A binder for this site on a DUF3795 domain-containing protein from Bacillota had to cover a largely helical surface rich in aliphatic and aromatic side chains, while accommodating the charged groups among them. Nonpolar surface generally gains from being buried, whereas a buried charge needs a partner to replace the water it loses. All structures and binding effects described here were computed, not measured in a laboratory.

Target sequence: MKKNDLLRLIAPCGLLCYTCDAMKDGVINKAAKRLLYVLGSYDSFLESSPEARPISEKYSSFKEVLEYLANVKCNGCREDRCLKTNCFVPECTQNHNILFCYECKDFPCDRTGFSDDLKEKWIRKNKKIEEIGIEKFFEEEKDLPHYSS

Starting design, a 71-residue minibinder: GLSRERTRQILDAPLEPIAALAYHRARRNGDPDPPPPDAPARDIDDFEGAPFTPEEMEAFREFYDAIRRLL

Structure prediction before any mutation:
Amino acid sequence: MKKNDLLRLIAPCGLLCYTCDAMKDGVINKAAKRLLYVLGSYDSFLESSPEARPISEKYSSFKEVLEYLANVKCNGCREDRCLKTNCFVPECTQNHNILFCYECKDFPCDRTGFSDDLKEKWIRKNKKIEEIGIEKFFEEEKDLPHYSS
Amino acid sequence: GLSRERTRQILDAPLEPIAALAYHRARRNGDPDPPPPDAPARDIDDFEGAPFTPEEMEAFREFYDAIRRLL
Repeated sequence: MKKNDLLRLIAPCGLLCYTCDAMKDGVINKAAKRLLYVLGSYDSFLESSPEARPISEKYSSFKEVLEYLANVKCNGCREDRCLKTNCFVPECTQNHNILFCYECKDFPCDRTGFSDDLKEKWIRKNKKIEEIGIEKFFEEEKDLPHYSS
Repeated sequence: GLSRERTRQILDAPLEPIAALAYHRARRNGDPDPPPPDAPARDIDDFEGAPFTPEEMEAFREFYDAIRRLL
């Protein structure tokens, strides 16, 4: 995987955009698109069959979630502003012409407004990126839980 | 994005839609005694060898594995 592809999937804070449920071409978005494609041929048949109506109701709720996940639009926080938070880290790193917070002389700083838990993760992820590089970091982190790792 | 509660709801009843599709496909294929559309299942692999192709099964596995990473 090219360096620019990895930088799209790894935020400047060291969290993975790859595993975010809002990420276009992230792991969830890709899986949702594929499953929606597989299921597409059964939609119209389920809706047209009265004896399948109880089945169709259970499927409809699931499909709404699947369609939402298949149509997410975030391109990662280096490119798009995150609607979930008012995070300044991507703008800060861009203004300092650095790729990750560990490259800043003030790292770790108190200006992020992170909760204690997020600050601990921020420091740990950035130090790991510095130690092992982005390629090995992504390979080790891509299968970990997004919020609880 | 998905909340932790909504993610858990998907995981707690993740297989009902798939059981429904398995029933429907079995009927389309002429199975005279298909499993009921609400048959209990604990794992996506409970549908291995059902009317789904290996490619379809992989799509189901990929989706549930990806969603589980939100927890």

The binder met the target through two helices. Each variant was compared with its parent, the best design up to that point.

The first variant combined F63Q and I67A in helix 2, and predicted affinity fell sharply. Binder F63 had nestled among target A31, A32, L35, F62, L66 and L69, with binder I67 against target I28. The variant could not be placed reliably on the target. A polar amide probably suited that oily pocket poorly, though the smaller alanine may also have contributed.

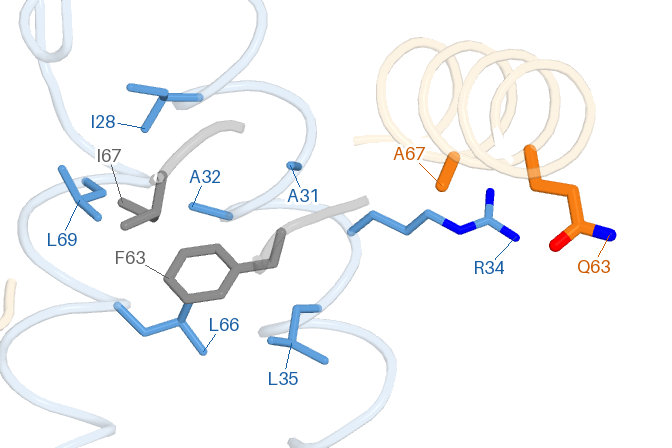
F63Q and I67A overlaid on the parent's pose near target I28, L35 and L66, with old side chains gray, new ones orange and target residues blue. In every panel, a dashed line is a polar contact in that particular model; some don't hold up in repeat predictions, and the text doesn't count them.

P17E with A59E came out far behind in the prediction. In helix 1, binder P17 had rested on target Y59, while binder A59 in helix 2 touched target R34, L35 and V38. No dependable binding mode emerged, perhaps because both edits brought charge into close nonpolar contacts.

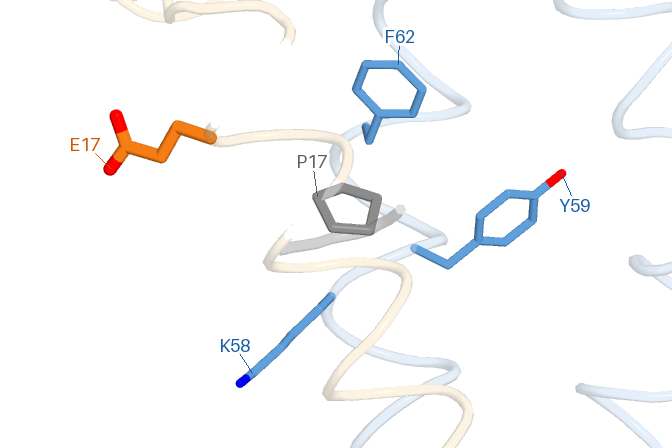
P17E overlaid on the parent's pose, near target K58, Y59 and F62.

Predicted binding was also much weaker with I10S and A59K, and the binder's placement was uncertain. Serine removed the branched helix 1 side chain that had met target V65. Lysine put a long, positive group near target R34, where crowding or repulsion was plausible.

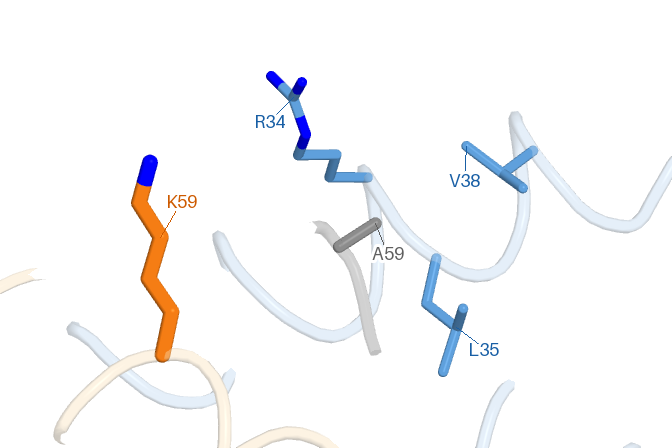
A59K overlaid on the parent's pose, near target R34, L35 and V38.

H24E and A59D together were predicted to weaken binding greatly, again leaving no trustworthy complex. Binder H24 in helix 1 had lain against the ring of target F45, an unpromising partner for a carboxylate. Aspartate, which forms helices poorly, replaced the alanine beside target L35 and V38.

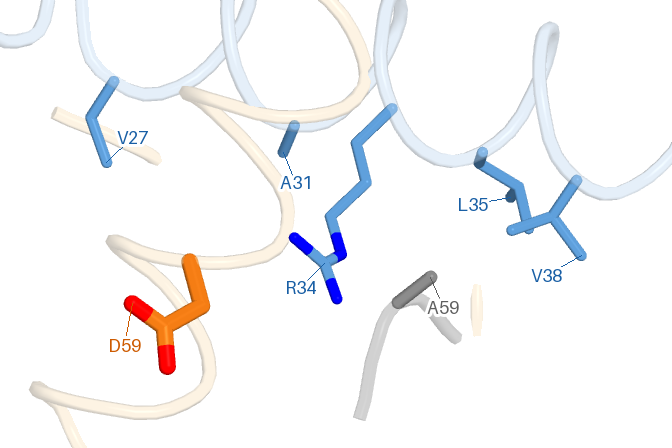
A59D overlaid on the parent's pose, near target R34, L35 and V38.

With R25M and E55N, predicted affinity was essentially unchanged, and the starting design remained the parent. In helix 1, methionine gave up arginine's hydrogen bond to target Y42 but lay against both that ring and target F45. In helix 2, asparagine hydrogen-bonded to target R34, which glutamate had only grazed, and binder E56 gained a hydrogen bond to target Y42. Gains and losses may have cancelled.

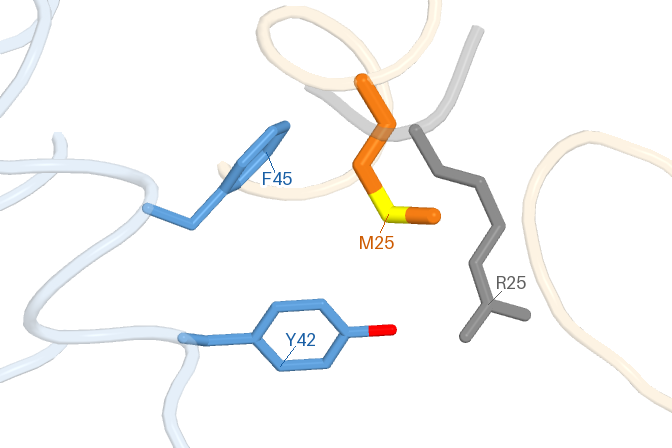
R25M beside target Y42 and F45.

Y23F with I67T came out ahead in the prediction and became the parent. Binder Y23 in helix 1 had made no lasting contact, whereas phenylalanine, lacking the hydroxyl, settled against target I55. Threonine only brushed target I28, so isoleucine's fuller contact was evidently dispensable. Binder R6 also gained a salt bridge to target E64. The new nonpolar contact may have helped, but neither edit was tested alone.

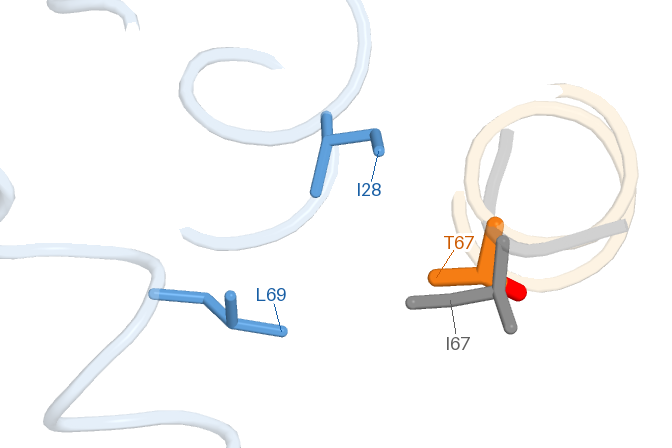
I67T near target I28 and L69.

Predicted affinity dropped steeply for E56I and R69H, both in helix 2. Isoleucine kept glutamate's contact with target V38 and added target L39. Histidine still touched target H146, but arginine's backbone hydrogen bond to it disappeared, along with the salt bridge to target D143. The binder also shifted. Shorter and mostly uncharged, histidine was probably a poor substitute beside this acidic loop residue.

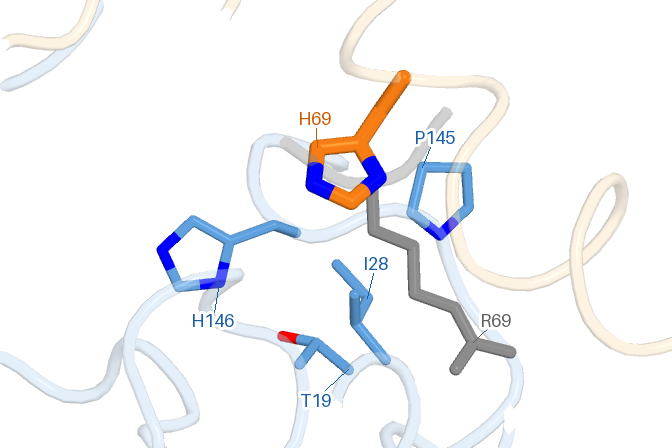
R69H near target P145 and H146, with the old binder overlaid on the new pose.

F23Q and R27Y, in helix 1, were predicted to weaken binding. Glutamine still touched target I55, though with a more polar side chain. Tyrosine lay against target E51 but could not replace arginine's salt bridge to target E47. Either change could have accounted for the decline.

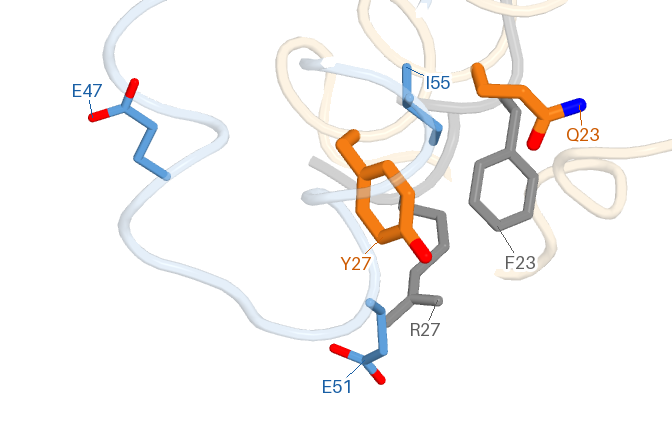
R27Y and F23Q near target E47, E51 and I55.

The variant carrying R6L and A59D fell far behind in the prediction and found no reliable position. Leucine could make neither arginine's hydrogen bond to target S61 nor its salt bridge to target E64. Since A59D had already appeared in a similar collapse, the cost of R6L itself remained unclear.

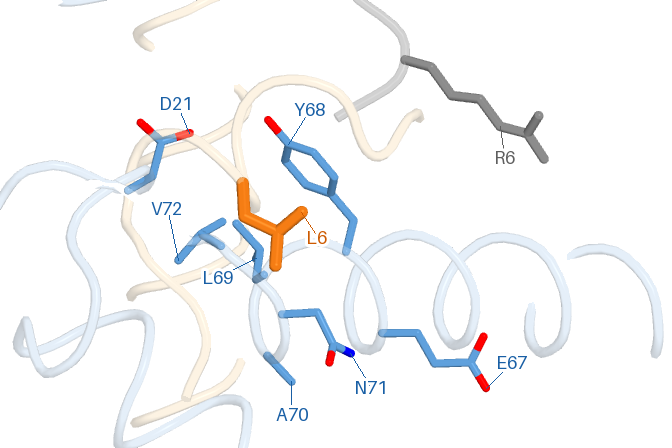
R6L overlaid on the parent's pose, near target E67, Y68 and L69.

For L2F with L70E, predicted binding was far weaker and the docking uncertain. Binder L2, at the start of helix 1, had touched target E64, V65 and Y68, where a ring might have fitted differently. Binder L70, at the end of helix 2, had lain among target D21, I28 and Y147. Glutamate there plausibly sacrificed nonpolar packing and repelled the aspartate.

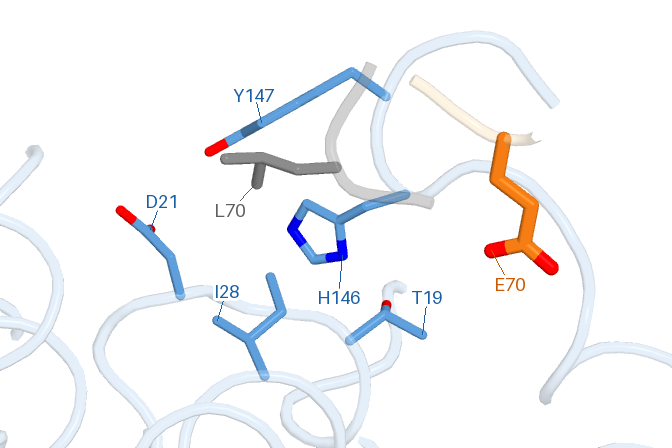
L70E overlaid on the parent's pose, near target D21, I28 and Y147.

L2A and P14L raised predicted affinity greatly, and both were carried forward. Alanine relinquished leucine's contacts, while the new L14 reached target F62, which proline had not steadily touched. The binder shifted, bringing its A13 onto target F62 and its P17 onto target L46 and Y59, while losing the salt bridge from its R6. Replacing proline may have both regularized helix 1 and buried more nonpolar surface, although releasing the helix tip could also have mattered.

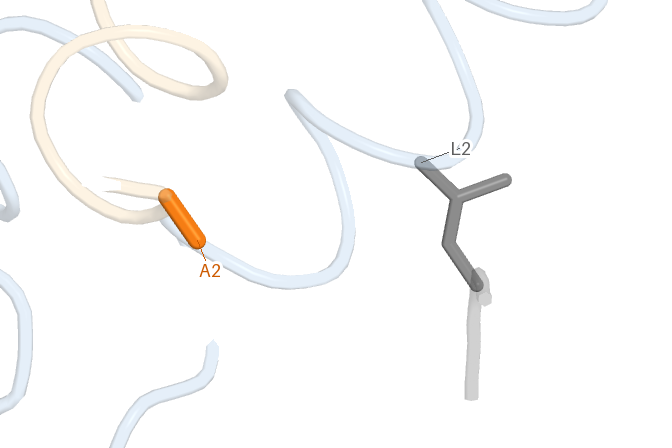
L2A with the old binder overlaid on the new pose, and no target residue close enough to be drawn.

A20L with L21F was predicted to strengthen binding further and gave the next parent. In helix 1, binder A20 had touched only target I55, but leucine also reached target F45, E51 and A52. Phenylalanine kept the contacts of binder L21 with target Y42, F45 and L46 and extended to target L39 and Y59. Together, the larger side chains appeared to fill spare room on an aromatic-rich surface.

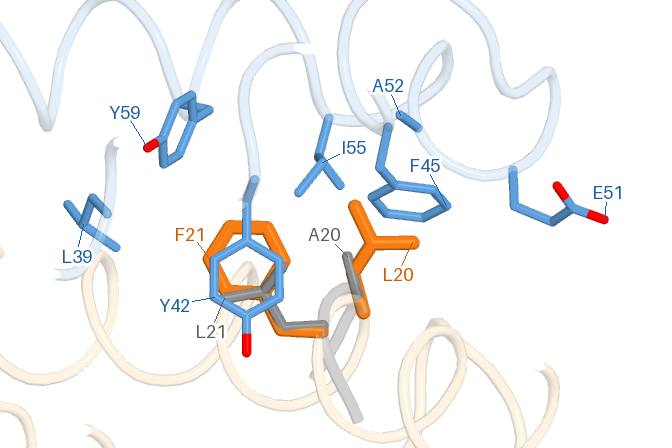
L21F and A20L among target L39, Y42, F45, I55 and Y59.

H24I and E55L sent predicted affinity far lower. Isoleucine retained histidine's contact with target F45 but lost target Y42, and binder L20 and F21 both lost touch with target F45. Leucine at position 55, like glutamate, only skimmed the target. A branched side chain in place of the flat ring may have disturbed the neighboring packing.

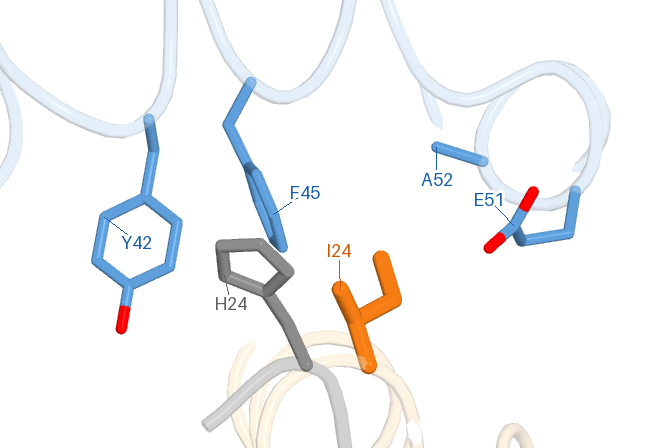
H24I near target Y42 and F45.

F21R with L70F came out well behind the parent in the prediction, a large loss. Of the broad patch that binder F21 had covered, arginine touched only target Y42. Phenylalanine at position 70 exchanged target Y147 for C20, and the binder moved. Placing a charge on the hydrophobic patch seemed the likelier cause, though the edits were not separated.

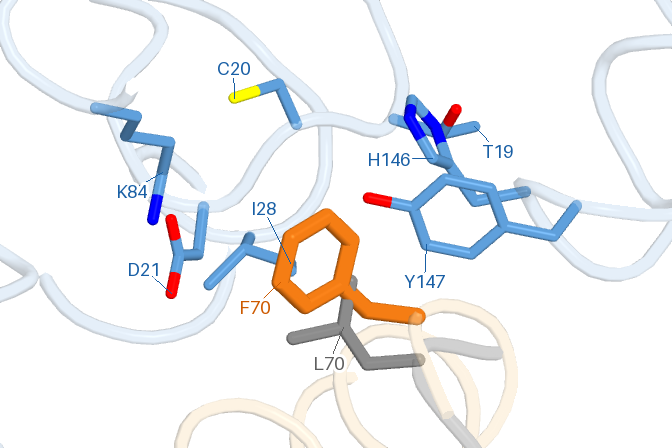
L70F near target C20, D21, I28, H146 and Y147.

Predicted binding weakened greatly with L14K and P37V. Lysine lost leucine's contact with target F62, and valine, in the binder's loop, lost proline's contact with target E51. The binder shifted, and its P17 left target Y59. This was consistent with position 14 needing a nonpolar side chain, although the loop may also have relied on proline's rigidity.

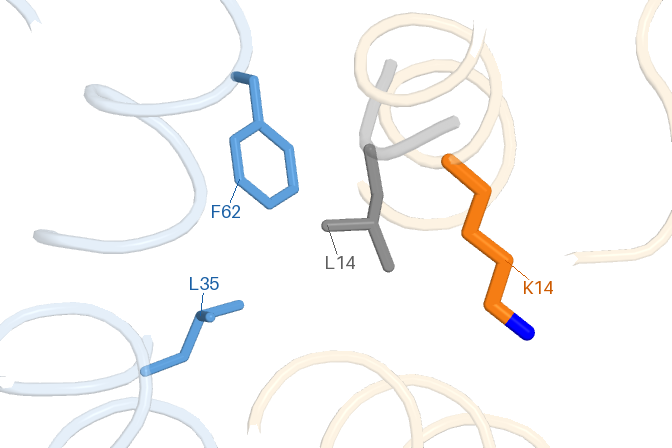
L14K near target L35 and F62.

A13V with E62D lowered predicted affinity. In helix 1, valine kept alanine's contact with target F62 and added target K58. In helix 2, aspartate preserved the salt bridge to target R34 but lost glutamate's packing against it. These small contact changes did not clearly explain the result, though both new residues favor helices less than the old.

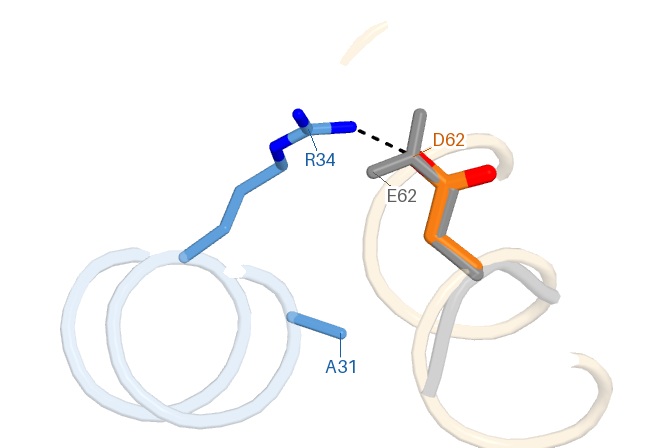
E62D near target A31 and R34.

The best design overall carried L2A, P14L, A20L, L21F, Y23F and I67T. Its modelled interface was confident, and its predicted binding was far stronger than that of the starting design.

Final sequence: GASRERTRQILDALLEPIALFAFHRARRNGDPDPPPPDAPARDIDDFEGAPFTPEEMEAFREFYDATRRLL

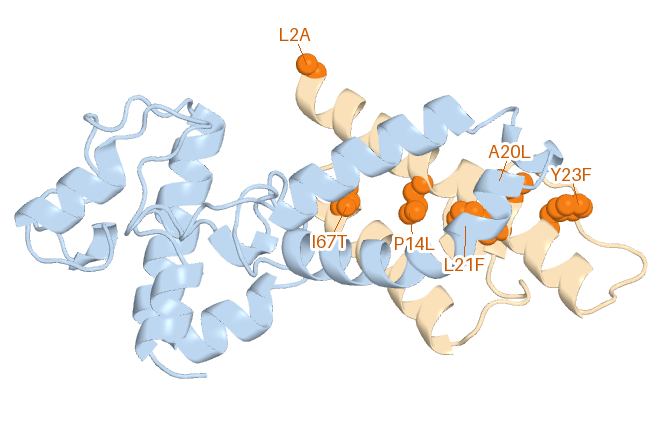
The final complex, with the target pale blue, the binder pale orange and side chains that differ from the start as orange spheres.

Although paired edits left individual contributions uncertain, the predictions favored a nonpolar face on binder helix 1. This meant leucine at 14 against target F62, leucine at 20 and phenylalanine at 21 over the patch around target Y42, F45 and I55, and rings at 23 and 24, with I10 and P17 retained. On helix 2, they favored a small alanine at 59, phenylalanine at 63 in the pocket lined by target L35 and L66, and leucine at 70 beside target I28.

The favored charges had partners: binder E16 with target K58, binder R27 with target E51, binder E58 and E62 with target R34, and binder R69 with target D143. The predictions argued against introducing charge at binder positions 14, 17, 21, 24, 59 or 70, or a polar group at 10 or 63, and supported added bulk where it extended nonpolar packing without displacing its neighbors.